# Interface chemistry of a nanobody designed against ferrous ion uptake protein A

The target was ferrous ion uptake protein A from the Terrabacteria group: MTLDQTKPGQTFLIRSIDDPAARLAAIRFGIAEGSRASCQTVLPGGPVVVRKGKQEMALGRSLAHRITVELVEG

The starting nanobody, numbered sequentially along its chain, was: QVQLVESGGGLVQPGGSLRLSCAASGFTFSDYLMIWVRQAPGKGPEWIAYIDARGRTGRDDSTKGRFTISRDNAKNTLYLQMTSLKPEDTALYYCARIDDSRPGLLYRGPGTQVTVSS

Modelled complex:
Amino acid sequence: MTLDQTKPGQTFLIRSIDDPAARLAAIRFGIAEGSRASCQTVLPGGPVVVRKGKQEMALGRSLAHRITVELVEG
Amino acid sequence: QVQLVESGGGLVQPGGSLRLSCAASGFTFSDYLMIWVRQAPGKGPEWIAYIDARGRTGRDDSTKGRFTISRDNAKNTLYLQMTSLKPEDTALYYCARIDDSRPGLLYRGPGTQVTVSS
């Protein structure tokens, strides 16, 4: 599934970021394949707000759609 | 305790401009992503714009080019610059921060009313 499909409270593992521009953008937030994070909120038609550790970040729908995640136990 | 207080709303003519402010206290403002949201009468809340701790921004396509979010971390203040206002922009505008303890919930202020009369 893709990151834009996650719901508040779900925890996930980043499986792949195939687009090079998306990969570079995600790296600036400390997000790469193998990163674990959680969905804090999803705004209707808007960004997915993700938390990793104490850091919150908003990923636009286009970027989030290009990030493959696997939900983890939660 | 988290407090958010908006100001700068008011009555404005179509085509006009306003700058909204949101004064933040009770948390380390510079660490948090901040959001502007609006709610018009008879409608649900509508996300407008965000700005994260690194200064990266995004905004809803329907307001693209007219509304600009910014922050001043030294003053613990969030801003929304609105231009080319239309009657459909009439709403209660409030700023928000994620509730760390309750996913999907937000801390928000009481809001500031923006009324654009034709």
């Amino acid at each position: 599934m893709t990151l834009d499909q996650t719901k508040p409270g779900q925890t996930f593992l980043i499986r792949s970021i195939d687009d090079p521009a998306a990969r570079l953008a995600a790296i600036r937030f400390g997000i790469a394949e193998g990163s674990r994070a959680s969905c804090q909120t999803v705004l209707p038609g808007g960004p997915v707000v993700v938390r990793k550790g104490k850091q919150e970040m908003a990923l636009g729908r286009s970027l989030a759609h290009r990030i493959t995640v696997e939900l983890v136990e939660g | 305790q988290v407090q958010l207080v908006e100001s700068g709303g008011g009555l404005v003519q179509p085509g006009g401009s306003l700058r909204l402010s949101c004064a933040a206290s009770g948390f380390t403002f510079s660490d948090y992503l901040m959001i502007w949201v609006r709610q018009a009468p008879g409608k649900g809340p509508e996300w407008i714009a965000y700005i994260d701790a690194r200064g990266r921004t995004g905004r809803d396509d329907s307001t693209k080019g007219r509304f600009t979010i910014s922050r001043d971390n030294a003053k613990n203040t969030l801003y929304l610059q609105m231009t080319s206002l239309k009657p459909e922009d009439t709403a209660l505008y409030y700023c928000a921060r994620i509730d760390d303890s309750r996913p999907g919930l937000l801390y928000r202020g009481p809001g500031t009313q923006v009324t654009v009369s034709s």

All structures and binding effects described here were model predictions, and experiments might show otherwise.

## CDR1 and CDR2 around target A58

The first trial, Y50R in CDR2, was predicted to weaken binding. Binder Y50 had rested against target P47 and A58, whereas the arginine variant could not be placed with confidence. These small nonpolar residues probably suited an aromatic ring better than a flexible, charged side chain.

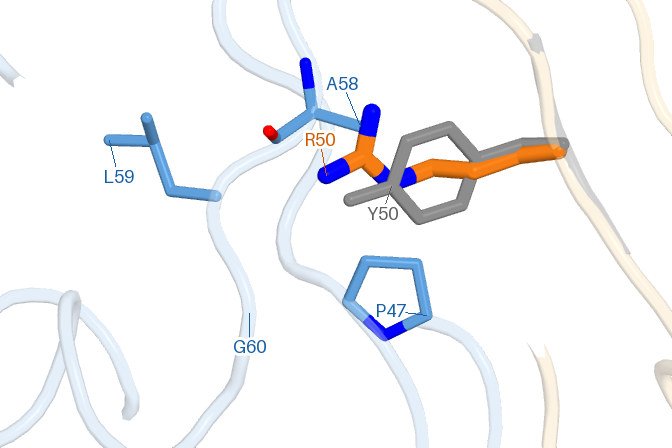
Y50R overlaid on the earlier pose, with the old side chain gray, the new one orange, and target P47, A58, L59 and G60 blue. In every panel, a dashed line is a polar contact in that particular model; the text follows the consensus of the predictions, so the two can differ.

In comparison to the running best, the binder carrying L33G in CDR1 showed a loss of predicted affinity. The leucine had lain along target strand residues E56, M57 and A58, and no reliable pose emerged without it. Glycine may have both emptied that space and loosened the loop.

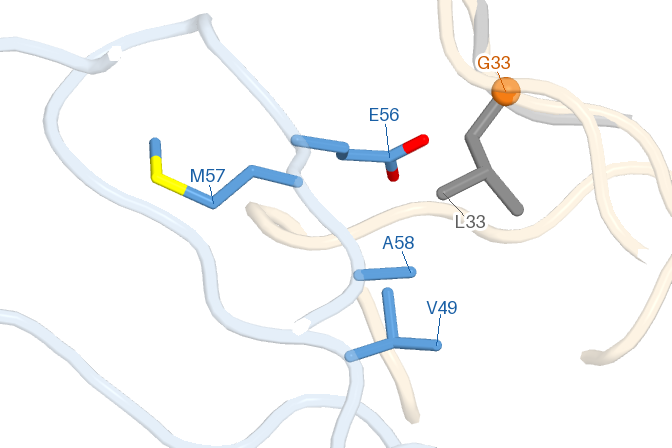
L33G overlaid on the earlier pose, beside target V49, E56, M57 and A58.

With Y50P, modelled binding suffered, and the starting design remained the running best. The pose was again uncertain. Proline is nonpolar, but it probably could not reach across target P47 and A58 as tyrosine had, and it may have distorted the binder's backbone.

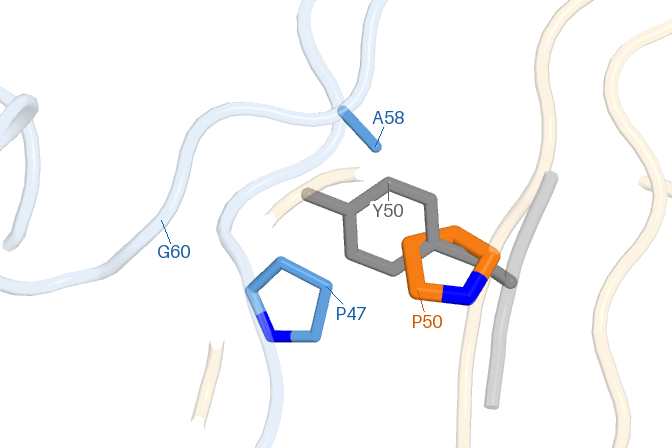
Y50P beside target P47, A58 and G60.

## CDR3 beside target R51 and E56

D100R improved predicted binding and was carried forward. The aspartate had formed a salt bridge with target R51 while lying near the similarly charged target E56. Arginine reversed this arrangement, pairing with E56 and lying against R51 despite their shared charge. Elsewhere, binder Y50 gained a hydrogen bond to the backbone of target A58, and binder I98 lost contact with target T41. Of the two target charges, E56 appeared to be the more valuable partner.

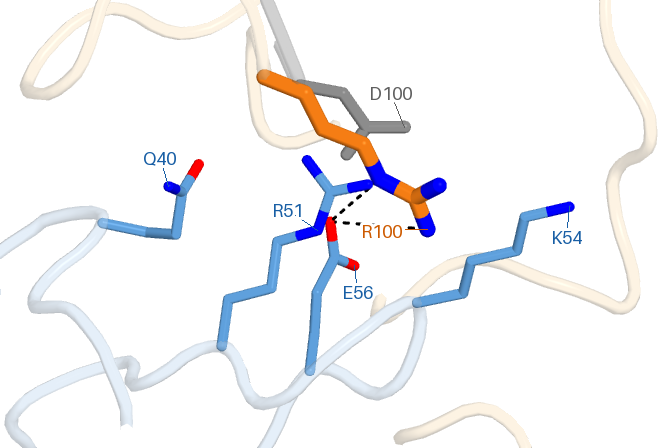
D100R among target Q40, R51, K54 and E56.

## CDR2 and the target helix

Relative to the running best, the binder carrying R56N showed essentially no change in predicted affinity. The arginine had hydrogen-bonded to the backbone of target R28 and leaned on target F29, while asparagine made only a hydrogen bond to R28. Removing a positive charge near R28 may have offset the lost packing.

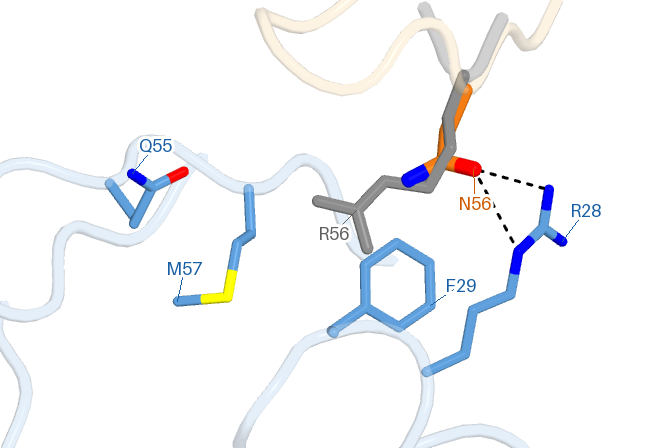
R56N near target R28, F29, Q55 and M57.

When A53S and R56N were combined, computed binding was about the same, and neither was retained. Binder position 53 had no stable target contact as alanine or serine, so the added hydroxyl found no lasting partner. Binder N56 merely grazed target F29.

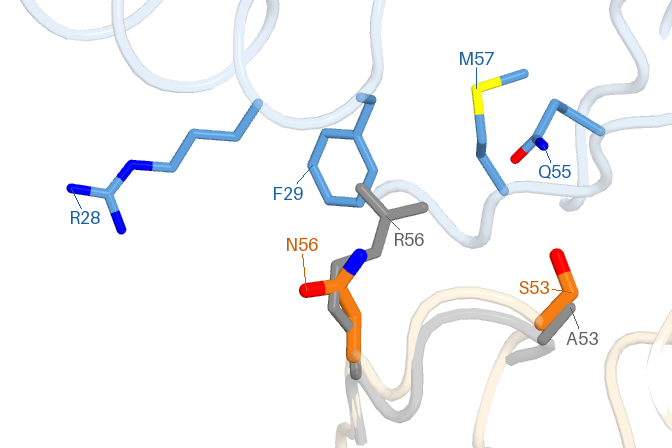
R56N and A53S near target R28, F29, Q55 and M57.

## CDR2 and CDR3 along the target strands

A53S together with I98L improved predicted binding, and both entered the running best. Binder S53 still lacked a stable contact. In CDR3, leucine kept the isoleucine's contacts with target Q40 and E56 but exchanged target V49 for T41. Binder W47, in the framework, and R100 gained hydrogen bonds to the target backbone at P44 and K54, respectively, while binder L33 left target M57 and binder Y50 lost its bond to target A58. Leucine's different branching may have let the interface settle more favorably, although I98L was never tested alone.

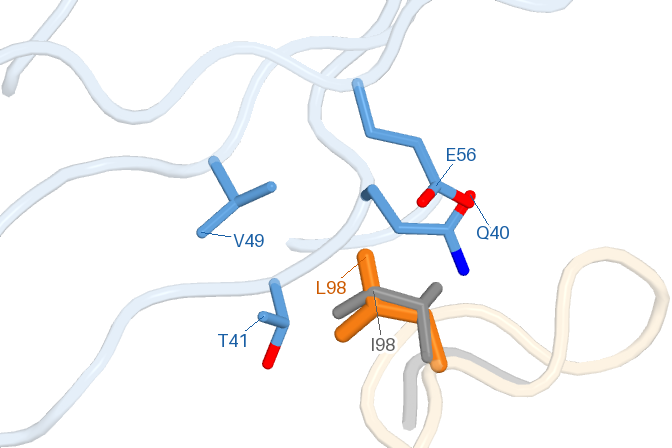
I98L among target Q40, T41, V49 and E56.

Compared with the running best, the binder carrying D52S and L98Q showed a large loss of predicted affinity. Binder position 52 only brushed target E56 in either form. The glutamine contacted target Q40, V49 and E56 and hydrogen-bonded to T41, but the surrounding contact changes of the preceding trial were reversed. Burying an amide may have cost more than its hydrogen bond repaid, though D52S could also have contributed.

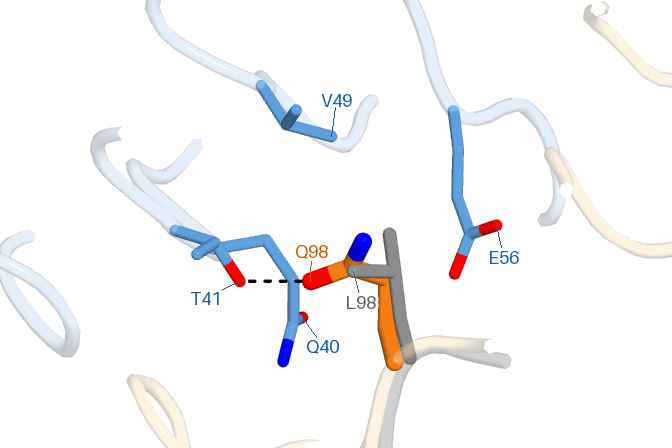
L98Q among target Q40, T41, V49 and E56.

With R100E and L105I, both in CDR3, modelled binding suffered greatly. Glutamate formed a salt bridge with target R51 but gave up the arginine's bridge to target E56 and its bond to the backbone of target K54. Binder position 105 had no persistent contact before or after. Although the two mutations were not separated, the result agreed with the earlier preference for arginine over an acid at position 100.

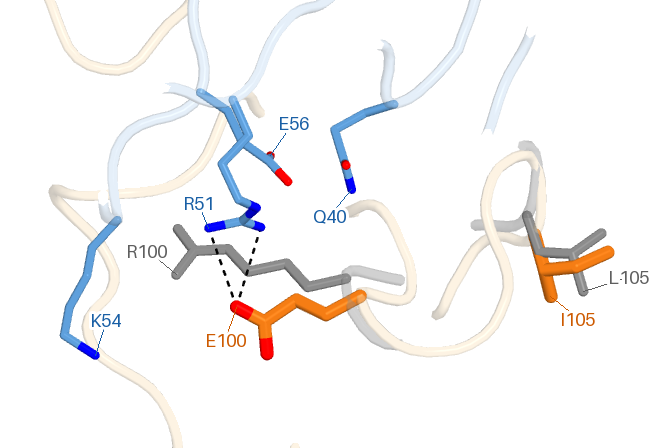
R100E and L105I with target Q40, R51, K54 and E56.

## The loops around target E56 and the interface rim

Y32D in CDR1 greatly weakened predicted binding. The tyrosine had touched target E56 only lightly, but aspartate placed a negative charge beside it, making repulsion a likely cause. Binder R100 also lost its bond to the backbone of target K54, and new contacts from binder L33 to target M57 and A58 did not compensate.

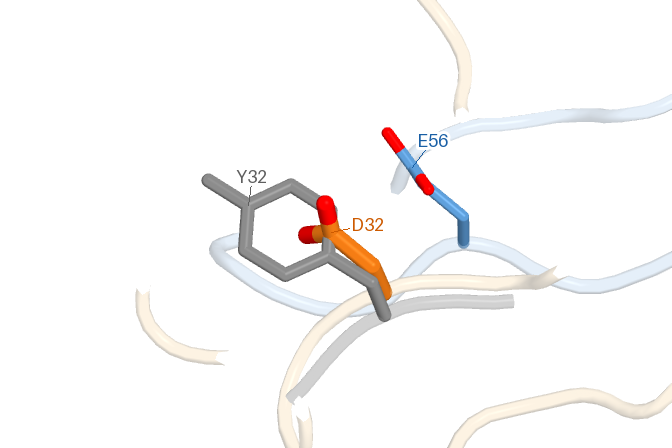
Y32D beside target E56.

Against the running best, the binder carrying I35E in CDR1 and R54Q in CDR2 showed a loss of computed affinity. Binder position 35 stayed in marginal contact with target L43. Binder R54 had skimmed target R28 and Q55, whereas glutamine bonded to Q55 and packed against target M57. Binder D31 and Y32 gained contacts, while L33 and W47 lost some. A carboxylate near the nonpolar target L43 may have been costly, but the pairing left the cause unresolved.

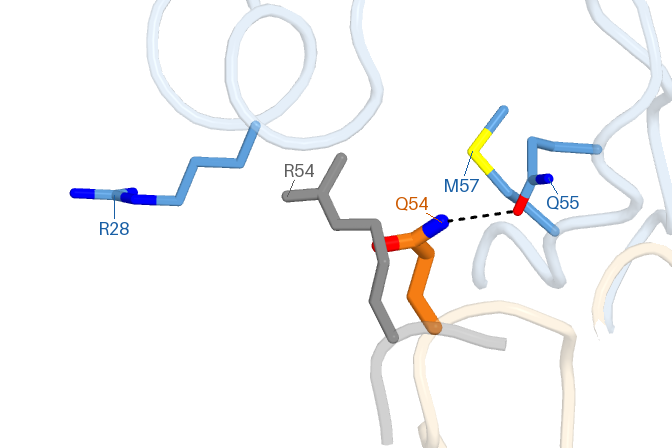
R54Q near target R28, Q55 and M57.

In the case of T28N in CDR1, predicted binding was essentially unaffected, and the mutation was not kept. Neither threonine nor asparagine engaged the target steadily, consistent with a tolerated polar exchange outside the interface.

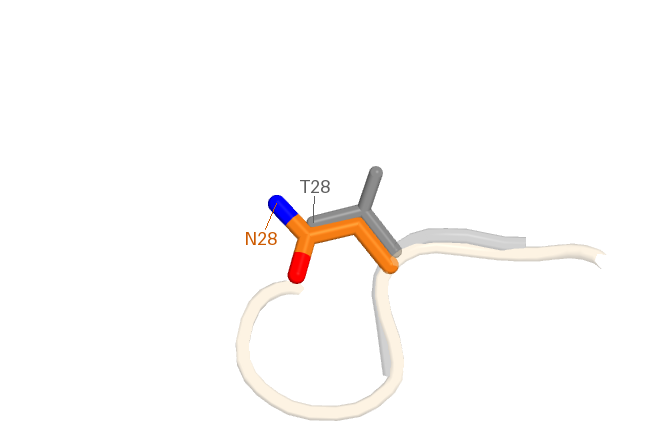
T28N, with no target residue close enough to be drawn.

D99E in CDR3 weakened modelled binding. Both residues hydrogen-bonded to target Q40 through their own backbone, so the contacts did not explain why the longer acid fared worse.

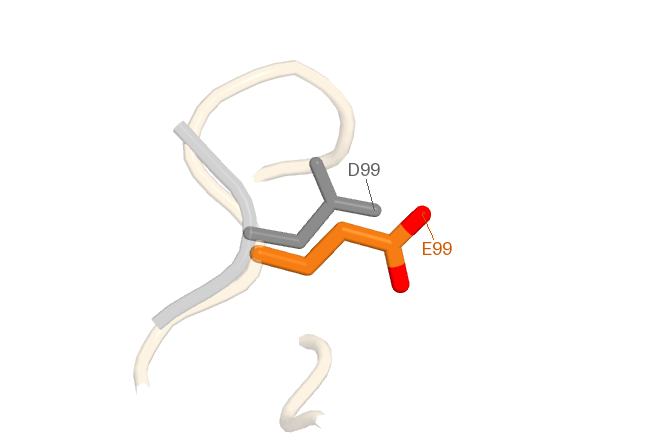
D99E, with no target residue near enough to be shown.

## CDR contacts from target F29 to the central strands

In comparison to the running best, which now included S53 and L98, the binder carrying R56N showed a gain in predicted affinity, and the mutation was carried forward. Asparagine kept the contact with target F29 but lost the bond to the backbone of target R28. In CDR1, binder D31 gained packing against target K54 and a backbone-to-backbone hydrogen bond with target E56. Binder Y32 also settled against E56 as L33 ceased to pack there, and binder D99 lost its bond to target Q40. Because R56N had been neutral twice before, its benefit seemed to depend on the surrounding sequence, perhaps through a closer seating of CDR1.

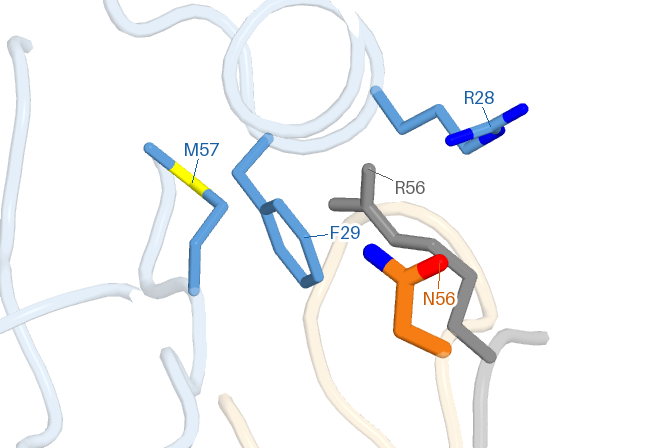
R56N beside target R28, F29 and M57.

With D31W and R100F, computed binding suffered severely. Tryptophan preserved the aspartate's contact with target K54 and its backbone bond to target E56. Phenylalanine still lay against target R51, but could supply neither the salt bridge to E56 nor the bond to the K54 backbone. The loss of these polar interactions was the likelier explanation, although a penalty from the bulky tryptophan could not be excluded.

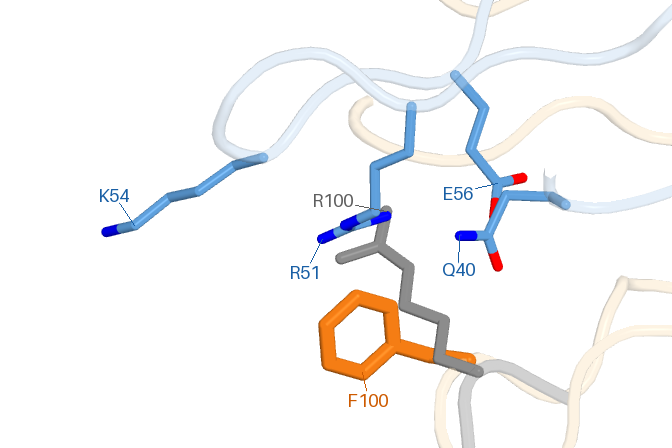
R100F among target Q40, R51, K54 and E56.

Y32R together with D52N weakened predicted binding. Binder R32 added a salt bridge to target E56. However, binder D52 had by now come to rest on target M57 and bond to the backbone of target A58, and asparagine retained neither interaction, only brushing E56. Binder D31 also lost its hold on target K54 and E56. An extra charge pair was apparently insufficient when backbone hydrogen bonds along this strand were disturbed.

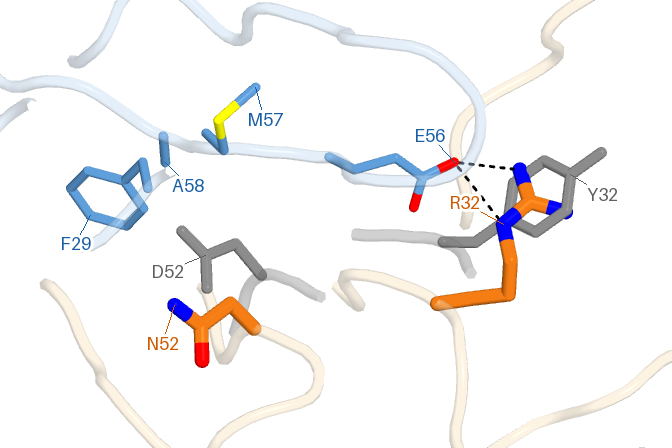
D52N and Y32R with target F29, E56, M57 and A58.

Relative to the running best, the binder carrying Y50I showed a loss of modelled affinity. Isoleucine kept the contact with target P47 and reached target L43 in place of A58, while binder L98 lost contact with target E56. Taken with the arginine and proline variants, this suggested that the site needed the breadth and reach of tyrosine, which hydrophobicity alone did not replace.

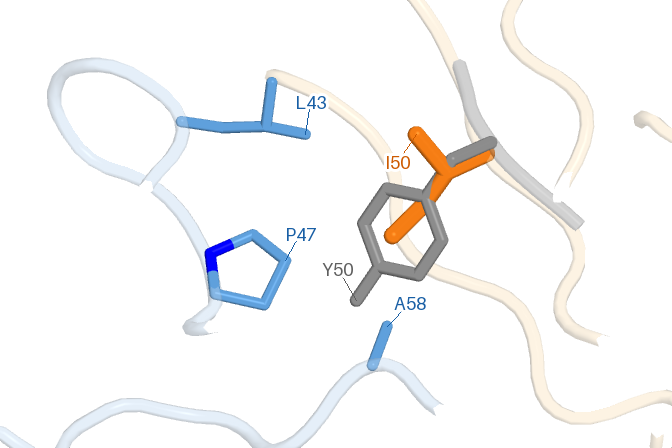
Y50I beside target L43, P47 and A58.

As for N56L, predicted binding suffered greatly. Leucine lay against target F29 as asparagine had, but binder D31 and Y32 lost the contacts that had accompanied R56N, and those of binder L33 and D99 returned. Since arginine, asparagine and leucine could all reach F29, the advantage of asparagine probably lay in the CDR1 arrangement that it permitted in this background.

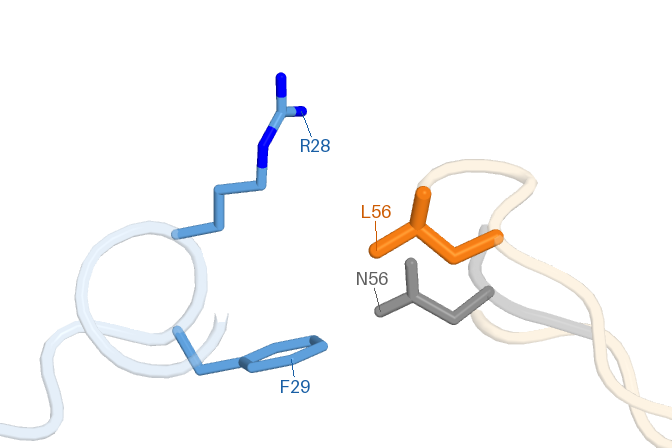
N56L beside target R28 and F29.

## The interface as a whole

The best design carried A53S, R56N, I98L and D100R. It was predicted to bind far better than the starting nanobody, with a confidently modelled interface, and its sequence was: QVQLVESGGGLVQPGGSLRLSCAASGFTFSDYLMIWVRQAPGKGPEWIAYIDSRGNTGRDDSTKGRFTISRDNAKNTLYLQMTSLKPEDTALYYCARLDRSRPGLLYRGPGTQVTVSS

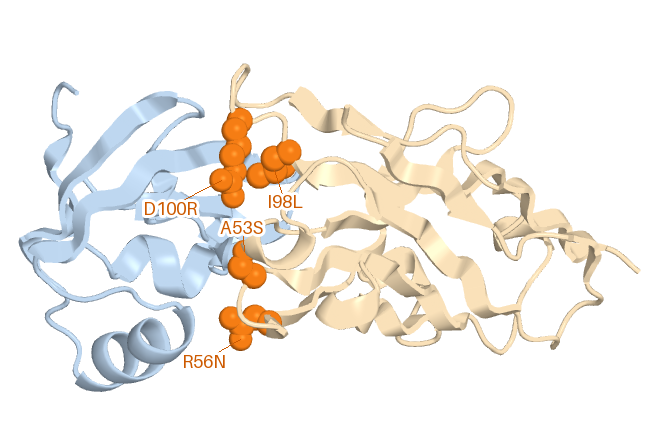
The whole final complex, with the target pale blue, the binder pale orange, and side chains that differ from the start as orange spheres.

The predictions favored a binder that engaged the target from K54 to A58, above all at E56. Binder R100 supplied the salt bridge to E56, Y32 packed against it, and D31, L33 and S53 bonded to it through their backbones, while binder D52 bonded to the backbone of target A58. On the flanks, binder R54 and the small, polar N56 met the target helix, binder P103 rested on target P8 and G9, and binder G104 paired with the backbone of target Q40.

For packing, the favored design used leucines at binder positions 33 and 98 around target V49, tyrosine at 50 over target P47 and A58, and the unvaried W47 over target L43, G46 and P47. The predictions argued against an acid at binder position 32, removal of the side chain at 33, arginine, proline or isoleucine at 50, leucine at 56 and glutamate at 99. Less directly, paired mutations argued for keeping aspartate at 52, nonpolar residues at 35 and 98, and a positive charge at 100.